Redesigning an antibody against a DUF1883 protein

The antibody covers a patch of strands and loops, edged by a helix, on a DUF1883 domain-containing protein from Gammaproteobacteria. Nothing here is measured: every structure and outcome is a computed prediction.

Target: MKFTHYDLGILIKNQVVEVSLSGNAANVYLMESRHFQEYKKARKRFGIGGLMMHTPVRLIVPHSGHWLVTLDFGGFIGKVDSNVKVYPANTSIEL

Starting antibody Fv: VH: DVQLQESGPSLVKPSQTLSLTCSVTGDSKDIRVWSWIRKFPGNRLEYMGYVSYDGYTYYNPSLKSRISITRDTSKNQYYLDLNSVTTEDTATYYCANIDFDYWGQGTLVTVSA VL: DIVLTQSPATLSVTPGNSVSLSCRASQSVYNQLHWYQQKSHESPRLLIKFASESVSGIPSRFSGSGSGTDFTLSINSVETEDFGMYFCQQILKYPYTFGGGTKLEIK

Co-folded model of the target and the binder:
């Protein structure tokens, strides 16, 4: 039931969503706003992502639209500090 | 593929509301955000704003309280309302997707007493 | 707002020659810049996306280069169908903004 989310607004195709985690591993998903209701209600994770143990995680926006990032522990007790950055489409984000 | 077509009046009087419709046909299910752009006499282009399929909007601050962009997803139509027009709102109005690879043909709106 | 300054305002060219059109941004837009062609009584046509990416259906004589604040659209061996207006657009920040355009005309 407990989760963290970031409403990223309108993103364009090929923008890069970078999620940084500190603490426990978490389920991290980039999902379209139309699927967020099912995530809240039934924890259905329609989108891009999975269980993430390594940070940062980079998720590519597959088409322009309204996107969110969700983080949860799948019903386990855990703690994570998170940060989300969005980079322009079709840019290199390597340091 | 995807086609966009603007429709509405070609002549509007000052102080009235300019209302335009963007009708979208073809396979548009992957296009979720729709923009309005206008081109003034003298070739100046202005991005006016967008509406998403679930109703989120952005409006250019230059137009702020005068502009409204709405949609009817069951008709696949997207609407522009611009209130309190002046002769300076005379322009060709276009709809486009947010990626700008699909544009309507444009419709000239003249604001004249 | 990010200002885009296009130069020259008008460029006269004999068909068969090559040209370069300039777009300069008031602040860095990275590669977040598109180029458009617009002929009389037509809608804008996307030519180049993200500064240098090709667009399907656009002749290979069109190419783009640059990043940050200085961008160039190149037309190799201009054809008579290429005459018209050319615009750059930044898509980094809302409101998206356009340059003032370059008119390409026959010499």
């Amino acid at each position: 039931m407990k989760f963290t989310h970031y409403d990223l607004g309108i993103l364009i195709k090929n923008q890069v969503v970078e999620v940084s985690l500190s603490g426990n591993a978490a389920n991290v998903y980039l999902m379209e706003s139309r699927h967020f209701q099912e995530y809240k209600k039934a924890r259905k994770r329609f989108g891009i992502g999975g269980l993430m143990m390594h940070t940062p995680v980079r998720l590519i926006v597959p088409h322009s639209g309204h996107w969110l990032v969700t983080l949860d522990f799948g019903g386990f007790i855990g703690k994570v500090d998170s940060n989300v950055k969005v980079y322009p489409a079709n840019t290199s984000i390597e340091l | 593929d995807v086609q966009l077509q603007e429709s509405g009046p070609s002549l509007v009087k000052p102080s009235q509301t300019l209302s335009l419709t963007c009708s979208v046909t073809g396979d548009s299910k992957d296009i979720r955000v729709w923009s309005w752009i206008r081109k003034f006499p003298g070739n100046r282009l202005e991005y006016m704003g967008y509406v998403s399929y679930d109703g989120y909007t952005y409006y250019n601050p230059s137009l702020k309280s005068r502009i409204s962009i709405t949609r009817d997803t069951s008709k696949n139509q997207y609407y522009l309302d611009l209130n309190s027009v002046t002769t300076e709102d005379t322009a060709t109005y276009y709809c486009a997707n947010i990626d700008f690879d699909y544009w309507g043909q444009g419709t000239l709106v003249t604001v004249s007493a | 707002d990010i200002v885009l300054t296009q130069s020259p305002a008008t460029l006269s060219v004999t068909p068969g020659n090559s040209v370069s059109l300039s777009c300069r941004a008031s602040q860095s837009v990275y590669n977040q810049l598109h180029w458009y062609q617009q002929k009389s009584h037509e809608s804008p046509r996307l030519l180049i996306k993200f500064a240098s990416e090709s667009v399907s259906g656009i002749p290979s004589r069109f190419s783009g280069s640059g990043s940050g604040t200085d961008f160039t659209l190149s037309i190799n061996s201009v054809e008579t169908e290429d005459f018209g207006m050319y615009f750059c657009q930044q898509i980094l920040k809302y409101p998206y903004t356009f340059g003032g355009g370059t008119k390409l005309e026959i010499k």

Numbering runs sequentially along each chain. Initially, the heavy chain meets target I10, I12, E32 to R34, H63, S64 and H66, while the light chain covers target P88 to N90. Each round modifies the incumbent, the best design so far.

1. Which direction does binding move with heavy-chain Y to I at position 50, plus light-chain N to Y at 31 and Y to I at 96? Result: sharply downward, by prediction. Heavy-chain Y50 rests on target I10, light-chain N31 hydrogen-bonds to the target N90 backbone, and light-chain Y96 grazes target I12. The variant has no reliable pose, so its contacts are unknown.

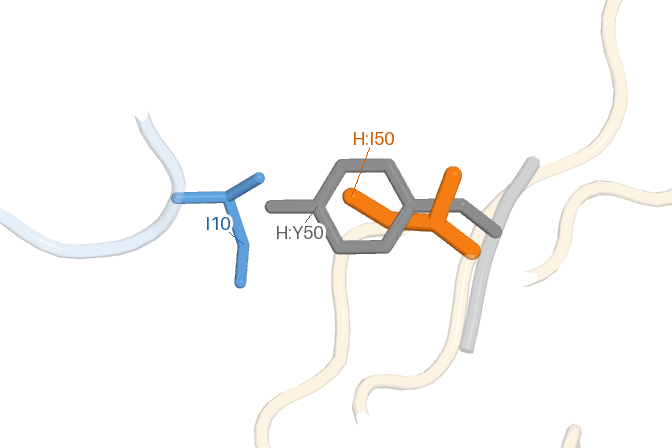
Heavy-chain Y to I at 50 beside target I10, with old side chains gray, new ones orange and target residues blue. Throughout, dashed lines are the polar contacts of just the one model drawn; only those that persist from model to model count as bonds in the text.

2. Good or bad for binding: heavy-chain Y to S at position 56, with light-chain L to K at 92 and Y to W at 96? Result: very bad, as modelled. Heavy-chain Y56 lies against target H66 and light-chain L92 against target P88. Serine and lysine may serve those rings poorly, but no dependable structure emerges to check.

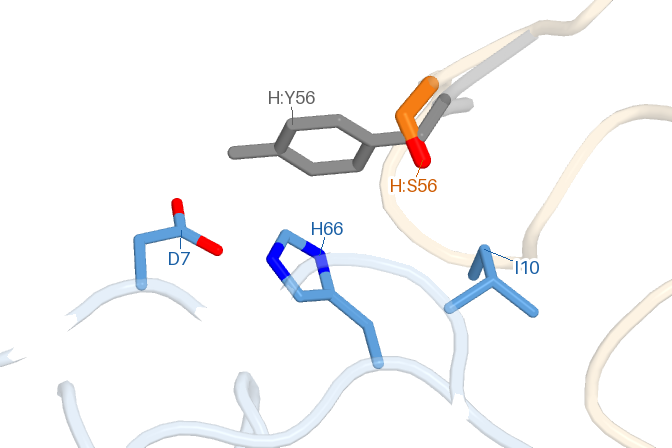
Heavy-chain Y to S at 56, with target D7, I10 and H66.

3. True or false: heavy-chain I to F at position 31, R to F at 32 and Y to I at 53 strengthen binding. Result: false; predicted binding gets much weaker. Of these residues, only R32 steadily engages the target, salt-bridging to its E32 and touching its H63. The variant cannot be placed confidently, leaving the cause open.

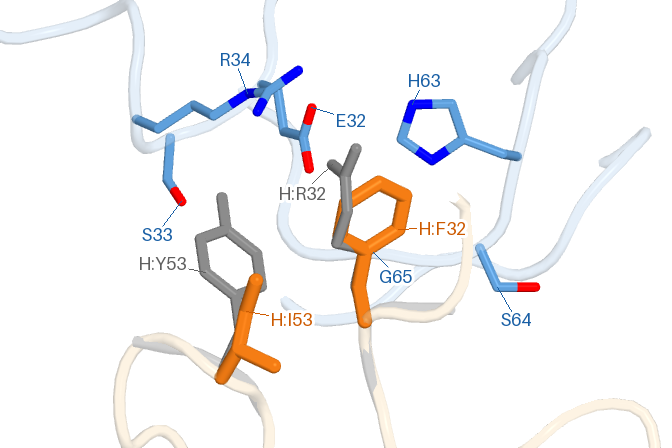
Heavy-chain R to F at 32 and Y to I at 53, overlaid on the earlier pose near target E32 to R34 and H63 to G65.

4. Where does binding go with heavy-chain D to S at position 54 and Y to M at 56, plus light-chain Y to R at 94? Result: upward in the model, making this the incumbent. Heavy-chain 54 trades its hydrogen bond to target S33 for bonding and packing with target H66. Heavy-chain M56 keeps H66 and adds target G9 and I10, perhaps because a flexible chain follows the strand better than a ring. Light-chain 94 loses its faint touch on target I10.

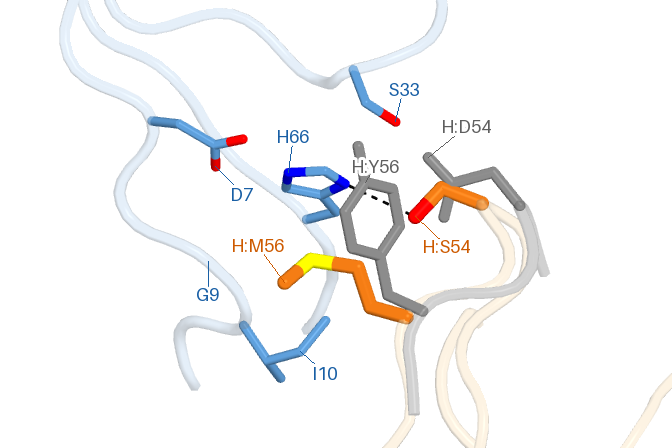
Heavy-chain Y to M at 56 and D to S at 54, with target D7, G9, I10, S33 and H66.

5. Are heavy-chain S to N at position 54 and light-chain L to I at 92 good or bad for binding? Result: predicted to be very bad. Heavy-chain N54 hydrogen-bonds to target S33 and H66 but no longer packs against H66. Light-chain I92 retains target P88, and further contacts appear elsewhere, so the contacts hardly explain such a fall.

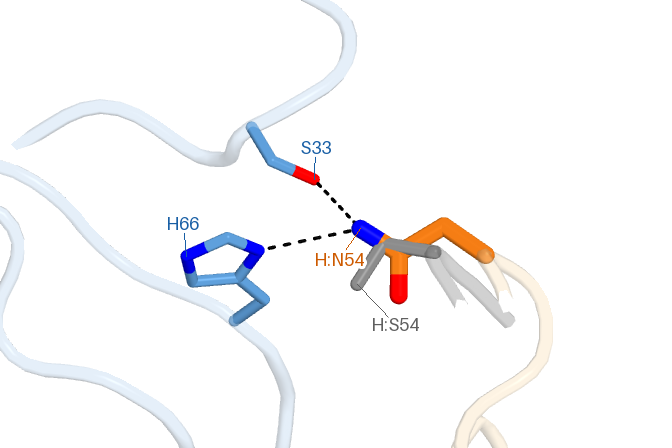
Heavy-chain S to N at 54, with target S33 and H66.

6. True or false: heavy-chain R to L at position 32, with light-chain Q to D at 32 and F to Y at 50, strengthens binding. Result: false; expected binding drops steeply, and no trustworthy pose remains. Besides removing the heavy-chain salt bridge, this disturbs light-chain Q32, which packs on target P88 and hydrogen-bonds to the A89 backbone, and light-chain F50, which covers target A89 and N90.

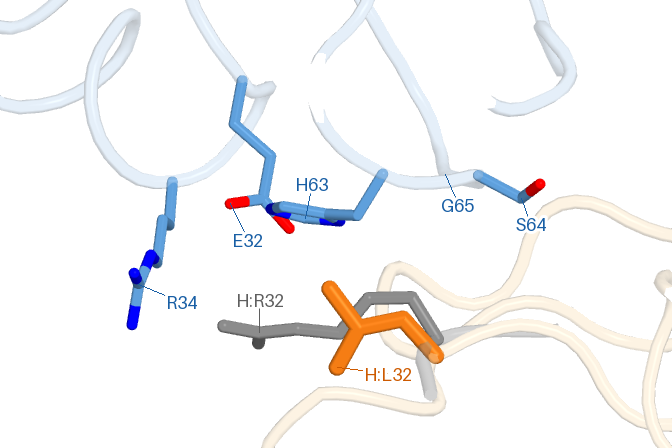
Heavy-chain R to L at 32, overlaid on the earlier pose near target E32, R34 and H63 to G65.

7. Which way does binding move with heavy-chain R to M at position 32 and S to A at 52? Result: upward, by prediction, and both replacements join the incumbent. Arginine pairs with target E32 but also sits near positively charged target R34. Methionine packs against E32 without that repulsion, which may outweigh the lost salt bridge. Heavy-chain 52 only brushes target I10, before and after.

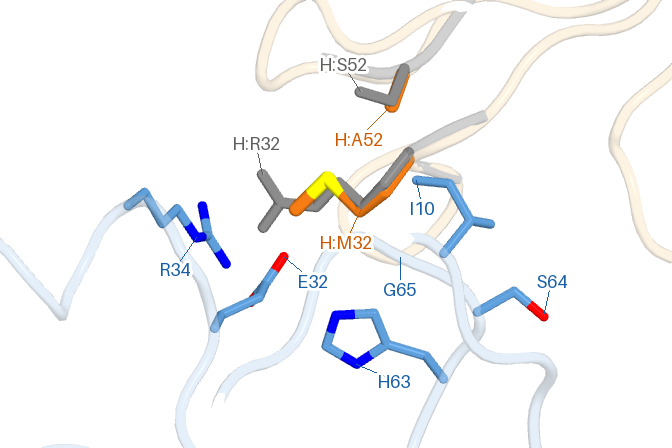
Heavy-chain R to M at 32 and S to A at 52, with target I10, E32, R34 and H63 to G65.

8. Good or bad for binding: heavy-chain Y to R at position 50, with light-chain Q to Y at 32 and L to N at 92? Result: very bad, as computed. The replacements put charge where tyrosine meets hydrophobic target I10 and remove the glutamine bonded to the target A89 backbone. Either might hurt, but the pose is too uncertain to tell.

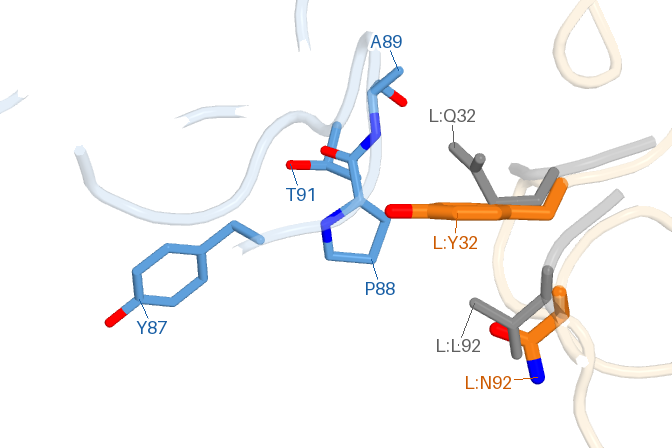
Light-chain Q to Y at 32 and L to N at 92, overlaid on the earlier pose near target Y87 to A89 and T91.

9. True or false: heavy-chain D to L at position 30, Y to M at 50 and M to S at 56 strengthen binding. Result: false; modelled binding is far weaker. L30 loosens contact with target H63, while M50 still meets target I10. Short S56 keeps target H66 but loses G9 and I10, plausibly a cost that new contacts elsewhere cannot repay.

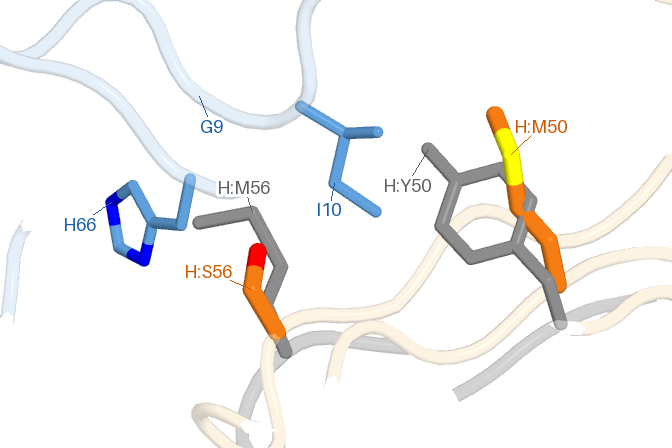
Heavy-chain M to S at 56 and Y to M at 50, with target G9, I10 and H66.

10. Which direction does binding take with heavy-chain A to G at position 52 and Y to I at 53? Result: downward, in the prediction. Position 52 still skims target I10, while 53 loses its slight touch on target R34. Heavy-chain D30 leaves target H63, although heavy-chain M32 gains H63 and G65. Glycine may loosen the loop; the contacts give no clear answer.

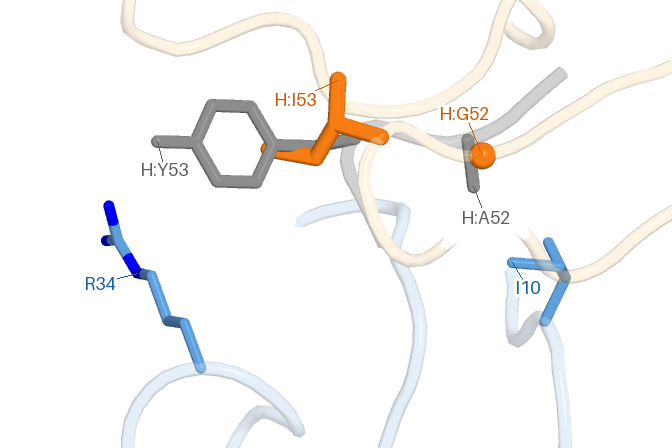
Heavy-chain A to G at 52 and Y to I at 53, with target I10 and R34.

11. Good or bad for binding: heavy-chain Y to F at position 50 and S to D at 54, with light-chain L to D at 92? Result: very bad, by computation. Heavy-chain F50 keeps target I10, and heavy-chain D54 keeps target H66 while adding a hydrogen bond to S33. Light-chain D92 loses a marginal contact with target P88, and heavy-chain V33 leaves target G65. These modest shifts leave the large decline unexplained.

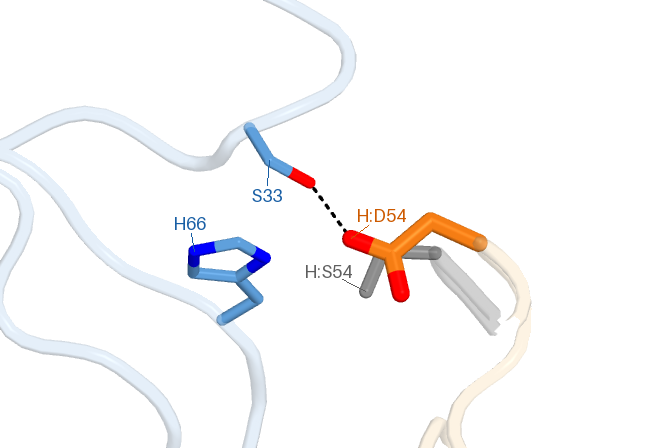
Heavy-chain S to D at 54, with target S33 and H66.

12. True or false: heavy-chain M to N at position 32 and D to Q at 99, with light-chain N to I at 31, strengthen binding. Result: false; predicted binding weakens. The antibody sits differently, with heavy-chain 32 moving from target E32 to R34. Heavy-chain 99 loses its hydrogen bond to target S64, and light-chain 31 exchanges its bond to the target N90 backbone for packing on I12. Those bonds may help hold the orientation.

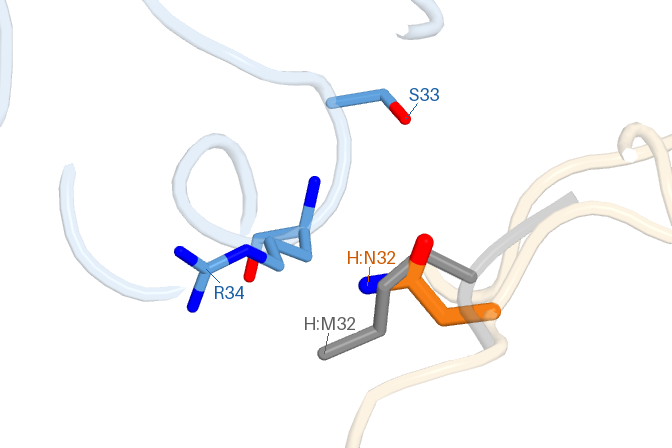
Heavy-chain M to N at 32 near target S33 and R34, with the old binder overlaid on the new pose.

13. Where does binding head with heavy-chain M to R at position 32, A to D at 52 and M to Y at 56? Result: steeply downward in the model, with no credible pose. Both methionines, on target E32 and on target G9, I10 and H66, revert to their starting residues. Aspartate also brings charge beside hydrophobic I10, a possible further penalty.

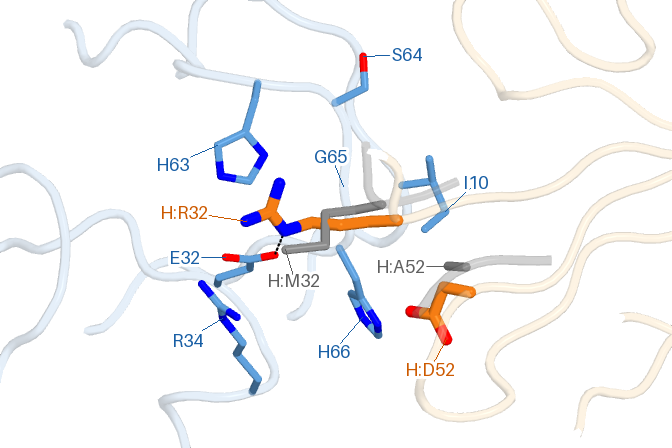
Heavy-chain M to R at 32 and A to D at 52, with target I10, E32, R34 and H63 to H66.

14. Good or bad for binding: heavy-chain M to Y at position 32, with light-chain N to S at 31 and Q to S at 32? Result: bad, as predicted. The tyrosine leaves target E32 for R34 and H63, hydrogen-bonding to R34, while heavy-chain D30 loses H63. The serines, probably too short, give up the bonds to the target A89 and N90 backbone and most contact with P88.

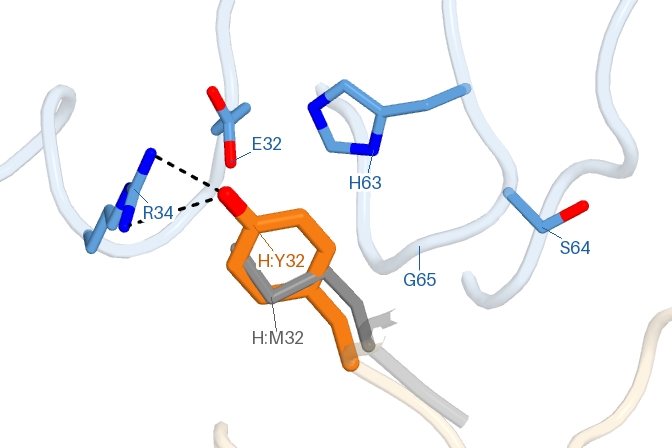
Heavy-chain M to Y at 32, with target E32, R34 and H63 to G65.

15. True or false: heavy-chain Y to D at position 53, with light-chain E to I at 53 and L to G at 92, strengthens binding. Result: true, predicted binding improves, and this becomes the incumbent. Light-chain 53 exchanges a hydrogen bond with target N90 for packing against it, perhaps sparing the cost of burying a charge. Heavy-chain 53 and light-chain 92 shed faint contacts with target R34 and P88 respectively, while heavy-chain M32 gains target H63. No single replacement can claim the gain.

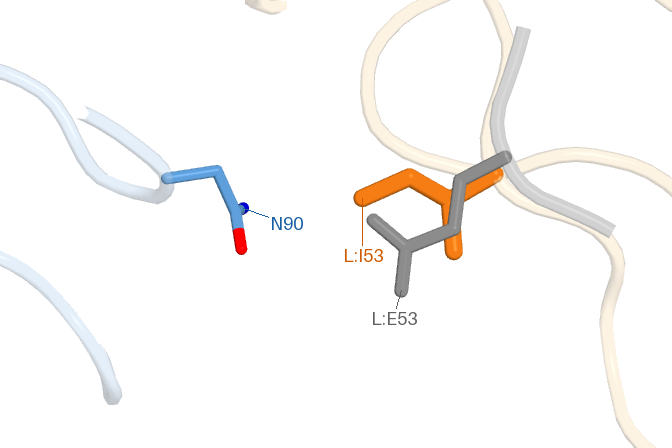
Light-chain E to I at 53, with target N90.

The best design combines rounds 4, 7 and 15, has a confidently modelled interface, and is predicted to bind far better than the start.

Final sequence: VH: DVQLQESGPSLVKPSQTLSLTCSVTGDSKDIMVWSWIRKFPGNRLEYMGYVADSGMTYYNPSLKSRISITRDTSKNQYYLDLNSVTTEDTATYYCANIDFDYWGQGTLVTVSA VL: DIVLTQSPATLSVTPGNSVSLSCRASQSVYNQLHWYQQKSHESPRLLIKFASISVSGIPSRFSGSGSGTDFTLSINSVETEDFGMYFCQQIGKRPYTFGGGTKLEIK

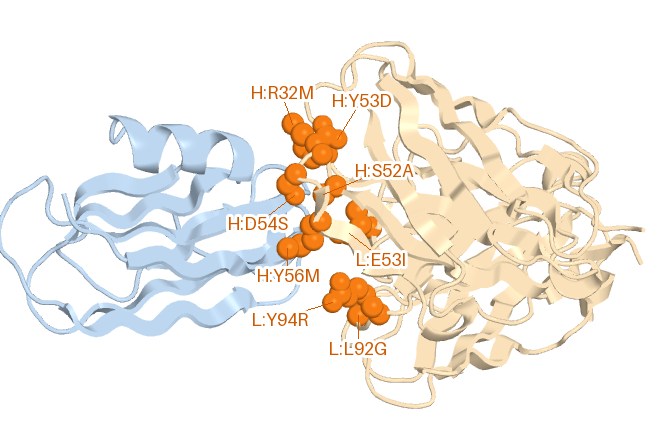
The final complex, target pale blue and binder pale orange, with side chains that differ from the start as orange spheres.

What does this target want? The predictions favor hydrophobic cover over target G9, I10, I12 and G65, supplied by heavy-chain V33, Y50, M56 and I98. They favor small, polar heavy-chain S54 at target H66, heavy-chain D99 bonding to target S64, and heavy-chain D30 with flexible, uncharged M32 at target H63. Along target P88 to N90, they favor light-chain Q32 reaching the backbone, with nonpolar F50 and I53 alongside.

Because replacements come in groups, the cautions are tentative: avoid positive charge beside target R34, charge at heavy-chain 50 or 52, shortening heavy-chain 56 to serine, and replacing heavy-chain Y50 or light-chain Q32. Extra hydrogen bonds alone do not ensure better predicted binding.